A methionine on one of the target's helices offers a binder a long, flexible, oily side chain to fit around, with polar and charged residues nearby. The target is a DUF433 domain-containing protein from the PVC group of bacteria, possibly just one domain of it, and the binder is a 124-residue nanobody.

Target sequence: MATTAYRYLVRLPGVCQERTIVEGTRIGVHDVVGLIVNGATLEDVLRSFPDLSRAQVYECLAYYEDHRTEIDALVADQMAGPSA

Starting nanobody: QVQLQESGGGLEQAGDSLRLSCAASGLSSSGNQAGWFRQAPGKEREFVAYISLKVGSTYYTNSVKGRFTISRDNAKNTVYLQMNSLKPEDTAVYYCARRQIILSPGGVEYYVYWGQGTQVTVSS

All structures and effects here come from computation, and none was measured in the laboratory. Residues are numbered sequentially along each chain, without an antibody numbering scheme. Every change is made in the binder and judged against the current lead, the best design so far, which is initially the starting nanobody.

## Design 1

Q: A34 in CDR1 just grazes the target's M79. What does A34→V do?

A: It is predicted to be harmful, and no reliable binding mode emerges. A branched side chain may be too bulky here.

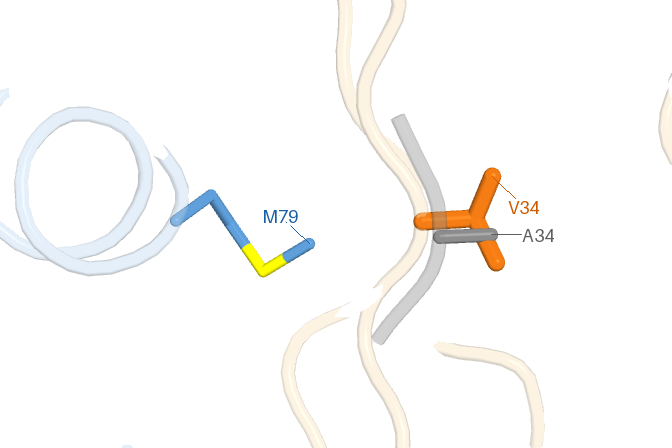
A34→V near target M79, with the old side chain gray, the new one orange and target residues blue. Here and below, any dashes link polar atoms that lie close in one sampled model; the text goes by what most predictions agree on, which may be fewer bonds.

## Design 2

Q: Q33 in CDR1 rests against target N38 and M79. How does Q33→T fare?

A: The prediction is a harmful effect, with the binder's placement uncertain. In this setting, the shorter threonine may not replace glutamine's contacts.

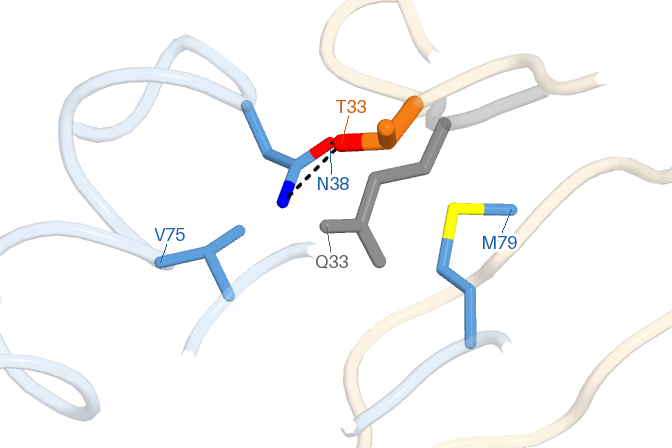
Q33→T with target N38, V75 and M79.

## Design 3

Q: R99 in CDR3 hydrogen-bonds to target Q78 and lies against Q78 and M79. What follows from R99→M?

A: This change is predicted to be helpful and enters the current lead. M99 gives up the hydrogen bond but still meets both residues, while binder Q33 gains a hydrogen bond to target N38. An uncharged, flexible chain probably suits the oily M79 better.

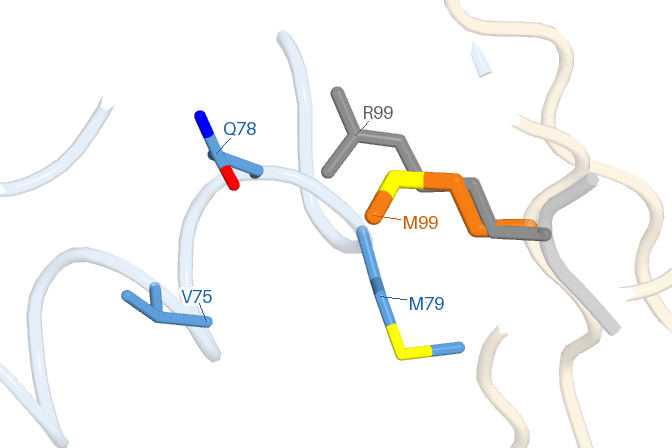
R99→M with target V75, Q78 and M79.

## Design 4

Q: N32 in CDR1 brushes target N38, V55 in CDR2 brushes V37, N38 and G39, and L103 in CDR3 contacts L35 and D44. What about N32→L, V55→I and L103→M together?

A: The set is predicted to be very harmful. No dependable complex forms in the model, and no single change can be blamed.

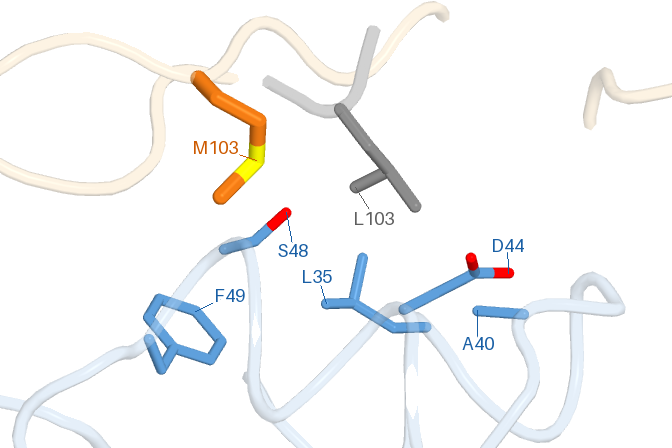
L103→M with target L35, D44 and S48.

## Design 5

Q: Y59 in CDR2 leans on target D72. In CDR3, R98 skims target M79 and G106 makes a backbone-to-backbone hydrogen bond with target R47. How do Y59→R, R98→Y and G106→Q fare?

A: A strongly harmful effect is predicted, with no clear docking position. Losing an aromatic contact or glycine's flexibility could matter, but the effects cannot be separated.

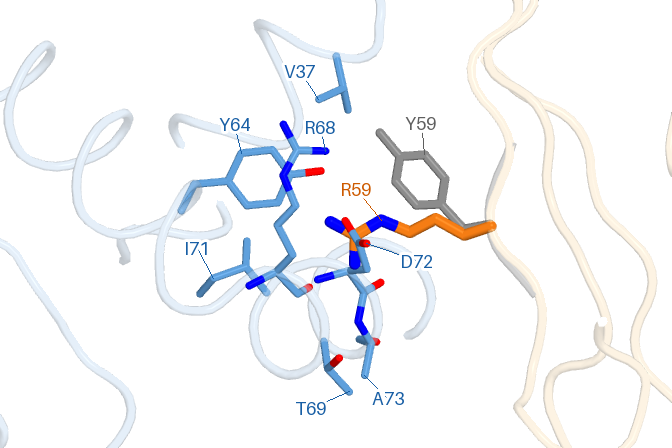
Y59→R with target Y64, D72 and A73.

## Design 6

Q: K54 in CDR2 has only slight contact with target N38 and G39. What does K54→R do?

A: Although it keeps the charge, it is predicted to be very harmful. The binder finds no convincing position, which lysine's faint contacts do not explain.

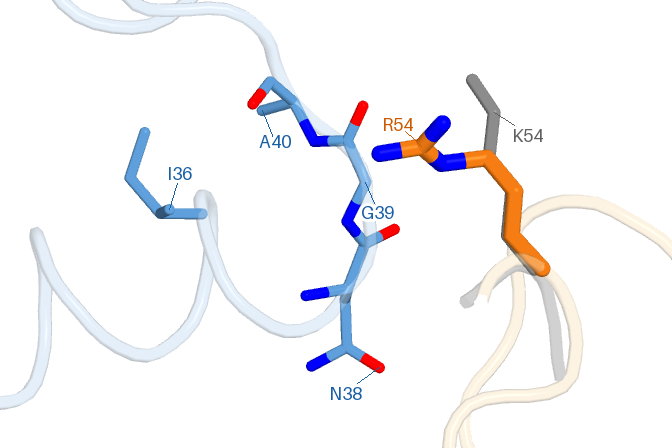
K54→R with target N38, G39 and A40.

## Design 7

Q: In CDR3, R98 skims target M79, M99 lies against Q78 and M79, and V108 meets L35 and F49. What comes of R98→K, M99→V and V108→N?

A: Together they are predicted to be highly harmful, leaving the complex ill-defined. Shortening one nonpolar contact and making another polar are plausible causes, though neither is isolated.

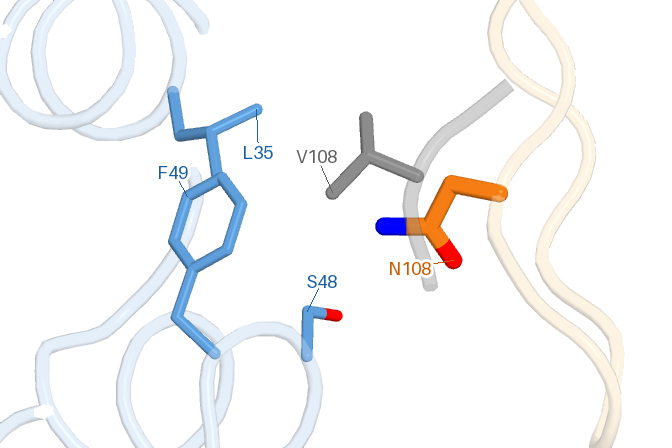
V108→N with target L35, S48 and F49.

## Design 8

Q: Y110 in CDR3 rests on target Q78. How does Y110→L fare?

A: The model predicts a very harmful effect and cannot place the binder reliably. This arrangement may depend on the ring's reach toward Q78.

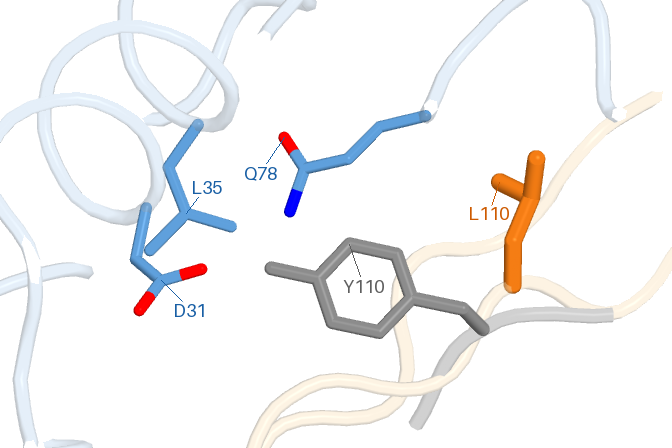
Y110→L with target D31, L35 and Q78.

## Design 9

Q: Q33 hydrogen-bonds to target N38 and contacts N38 and M79. In CDR3, Q100 has no lasting target contact and L103 meets L35 and D44. What about Q33→T, Q100→E and L103→R?

A: The trio is predicted to be helpful, and all three are carried forward. The binder shifts on the target. T33 nestles against target V37 and N38, bonding to N38 through both backbone and side chain, while E100 only grazes N38. R103 forms a salt bridge with target D44 and a hydrogen bond to the backbone of G39.

Elsewhere, binder S57 gains hydrogen bonds to target Y64 and D72, and binder Y50 reaches D72. Binder S52, S104 and P105 lose their contacts with target V37, S48 and R47, respectively. Since Q33→T alone was harmful earlier, its value probably depends on its neighbors, and no one change earns the credit.

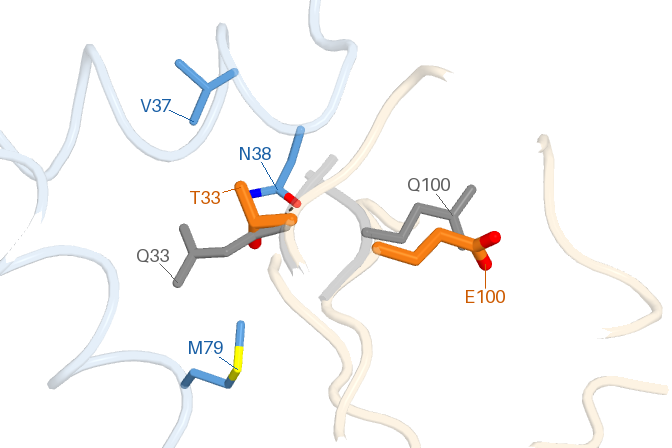
Q33→T and Q100→E with target V37, N38 and M79.

## Design 10

Q: S57 in CDR2 hydrogen-bonds to target Y64 and D72, and Y59 contacts T69 and A73. V108 meets target L35 and D44, with a backbone hydrogen bond to S48. How do S57→H, Y59→Q and V108→T fare?

A: They are predicted to be very harmful, and no trustworthy arrangement results. All three alter established contacts, so any could be responsible.

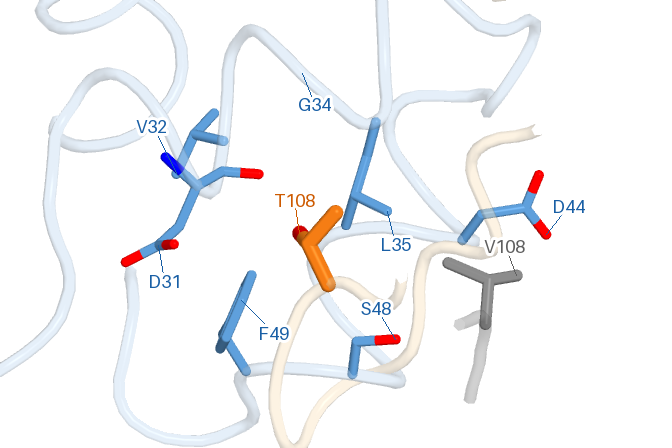
V108→T with target L35, D44 and S48.

## Design 11

Q: Y110 now contacts target G34, L35 and Q78, hydrogen-bonding to Q78 and the backbones of the other two. What does Y110→L do here?

A: This time it is predicted to be helpful, and it joins the current lead. L110 fits against target G34, L35 and N38 without those bonds. Binder R103 loses its close packing with target D44 but keeps the salt bridge. The shift in design 9 probably brought position 110 onto a surface that suits a compact nonpolar side chain.

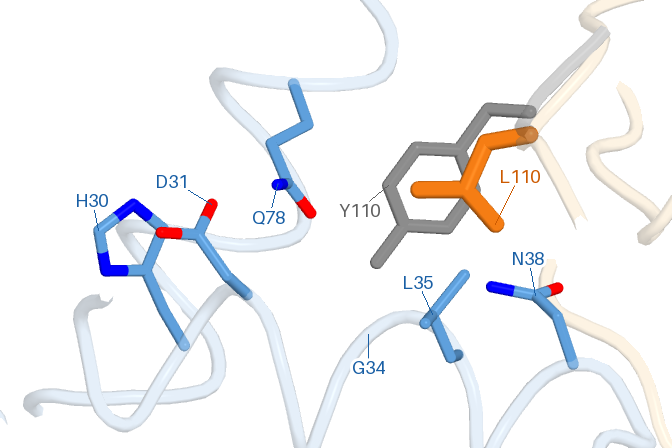
Y110→L with target G34, L35, N38 and Q78.

## Design 12

Q: T33 contacts target V37 and hydrogen-bonds to N38. In CDR3, E100 grazes N38 and G107 grazes R47 and S48. What follows from T33→D, E100→Q and G107→D?

A: The combination is predicted to be strongly harmful. D33 keeps the bonds to target N38 but leaves V37, Q100 loses steady contact, and D107 gains a hydrogen bond to S48. Binder L110 also parts from target L35. The lost nonpolar contacts may outweigh the new bond.

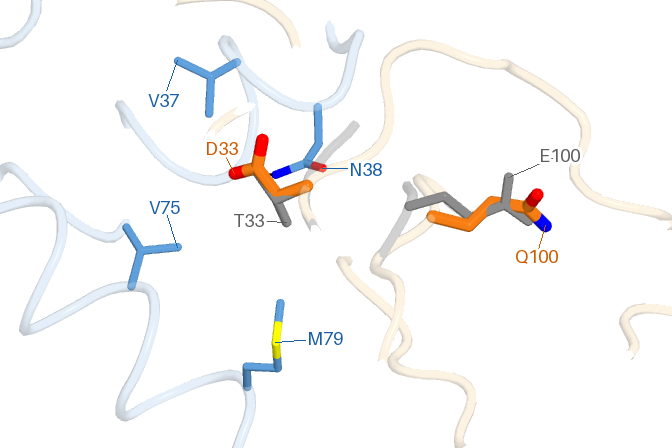
T33→D and E100→Q with target V37, N38 and M79.

## Design 13

Q: K54 now has no persistent contact with the target. How does K54→R fare?

A: It is predicted to be harmless but no real gain, so the current lead keeps lysine. R54 reaches target V37, while binder M99 loses contact with target N38 and binder I101 with L35. These may cancel out. The contrast with design 6 suggests that tolerance here depends on how the binder sits.

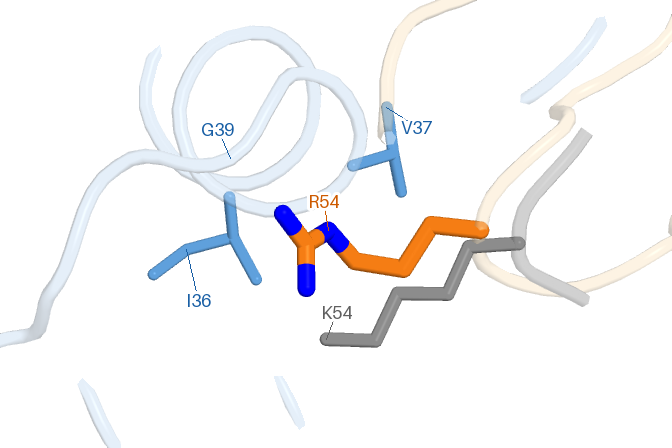
K54→R with target I36, V37 and G39.

## Design 14

Q: G106 now lies at the fringe of target R47 and S48. What does G106→N do?

A: The predicted effect is neutral, and glycine stays. N106 makes the same glancing contacts, so its side chain probably has little to engage.

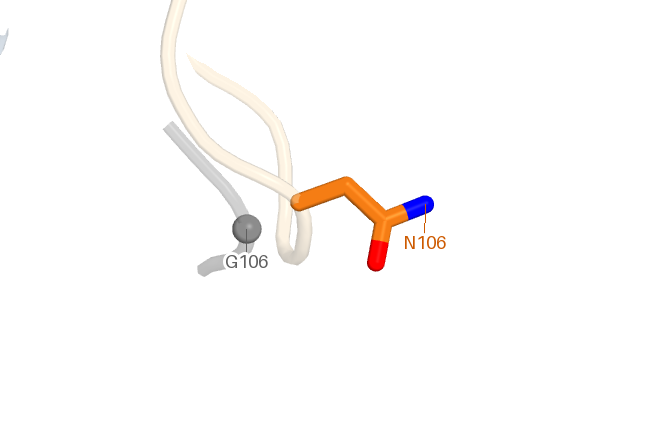
G106→N, with no target residue near enough to draw.

## Design 15

Q: T33 touches target V37 and N38, bonding to N38 through backbone and side chain. What about T33→M?

A: It is predicted to be very harmful. M33 keeps both contacts and the backbone bond and reaches target V75, but loses the side-chain bond. Binder M99 gains target V75 and Q78, whereas S57 loses its bonds to Y64 and D72, and A97 leaves M79. The longer chain probably nudges the binder out of register.

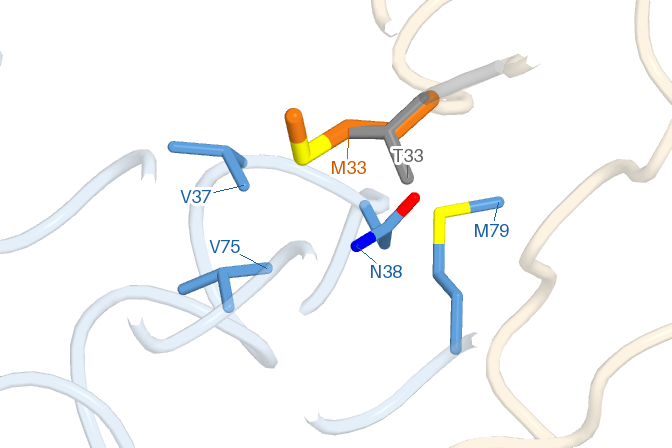
T33→M with target V37, N38, V75 and M79.

## Design 16

Q: Starting from the same T33 contacts with target V37 and N38, how does T33→I fare?

A: Again, a very harmful effect is predicted. I33 adds contact with target M79 but cannot make the side-chain bond to N38. Binder Y50 and Y59 gain interactions with target D72, yet S57 loses both its bonds and Y59 leaves T69. Isoleucine branches like threonine, so the missing hydroxyl or added bulk is the likely cause.

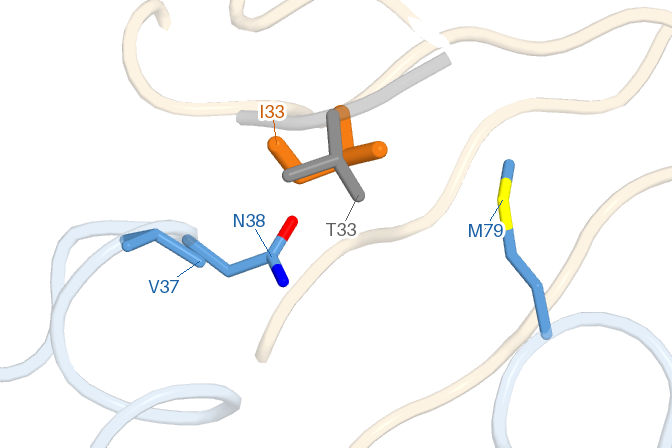
T33→I with target V37, N38 and M79.

## Design 17

Q: T33 engages target V37 and N38, M99 contacts N38 and M79, and I101 in CDR3 spans L35, N38, G39 and A40. What comes of T33→M, M99→R and I101→L?

A: These are predicted to be highly harmful. R99 adds a hydrogen bond to the backbone of target Q78, L101 retains only N38 and A40, and M33 and S57 lose the same bonds as in design 15. T33→M alone could account for the result, so the other two are hard to judge.

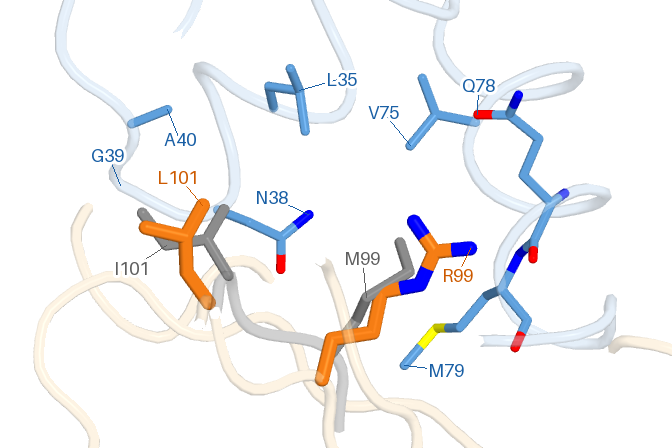
I101→L and M99→R with target L35, N38, A40, Q78 and M79.

## Design 18

Q: T33 sits against target V37 and bonds to N38. What does T33→K do?

A: The change is predicted to be very harmful, with no well-defined complex. A long, charged side chain probably cannot fit where threonine does.

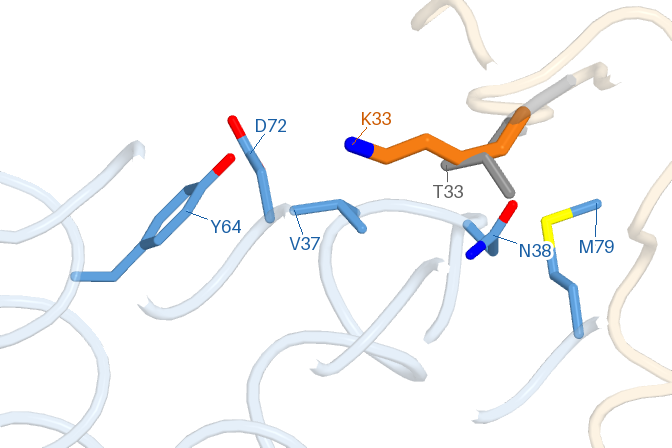
T33→K with target V37, N38, D72 and M79.

## Design 19

Q: Y50 in CDR2 lies across target D72, V75 and A76. How does Y50→Q fare?

A: A strongly harmful effect is predicted. Q50 only skims those residues and M79. Binder M99 and W114 gain contacts, but T33 loses its packing against target V37 and N38, and S57 its bond to Y64. The broad ring probably braces the binder against this helix.

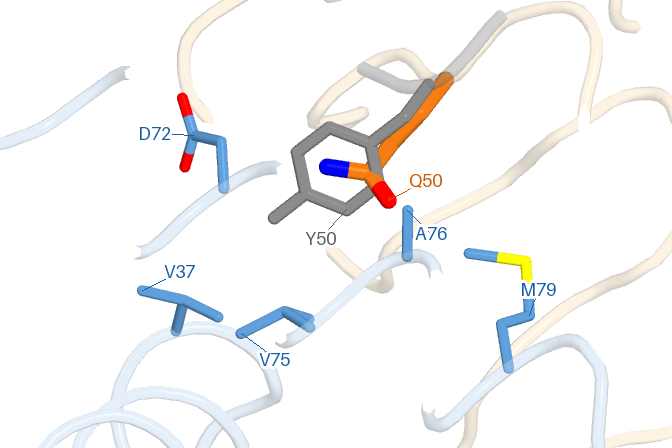
Y50→Q with target D72, V75, A76 and M79.

## What the target wants

The best design overall is design 11, carrying Q33→T, R99→M, Q100→E, L103→R and Y110→L. It is predicted to be far better than the start, although its modelled interface is only moderately certain.

Final nanobody: QVQLQESGGGLEQAGDSLRLSCAASGLSSSGNTAGWFRQAPGKEREFVAYISLKVGSTYYTNSVKGRFTISRDNAKNTVYLQMNSLKPEDTAVYYCARMEIIRSPGGVELYVYWGQGTQVTVSS

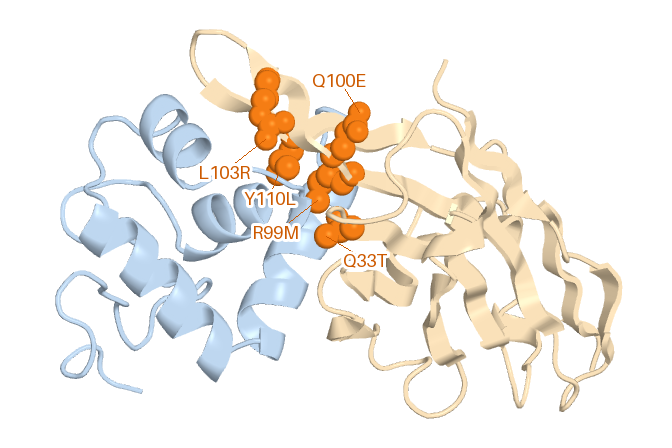
The final complex, with the target pale blue, the binder pale orange and side chains that differ from the start as orange spheres.

The predictions favor nonpolar cover for target M79, supplied by binder F37, A97, M99 and V112. Around target L35 and N38, they favor aliphatic side chains such as binder I101, V108 and L110. Binder Y50 provides an aromatic face for target D72, V75 and A76, flanked by binder F47 and Y59.

The favored polar contacts are specific. In the final arrangement, binder position 33 prefers threonine, which can both touch target V37 and bond to N38. Binder S57 bonds to target Y64 and D72, and binder R103 pairs with target D44 despite the like charge of R47 nearby, though neither was tested alone.

The predictions argue against larger or charged replacements for binder T33, against losing the ring at position 50, and against gaining contacts at the cost of S57's bonds. Binder positions 54 and 106 tolerate the changes tried in the final arrangement but offer no gain. A change is best judged again once the binder shifts, since the same substitution can be predicted to harm one arrangement and help another.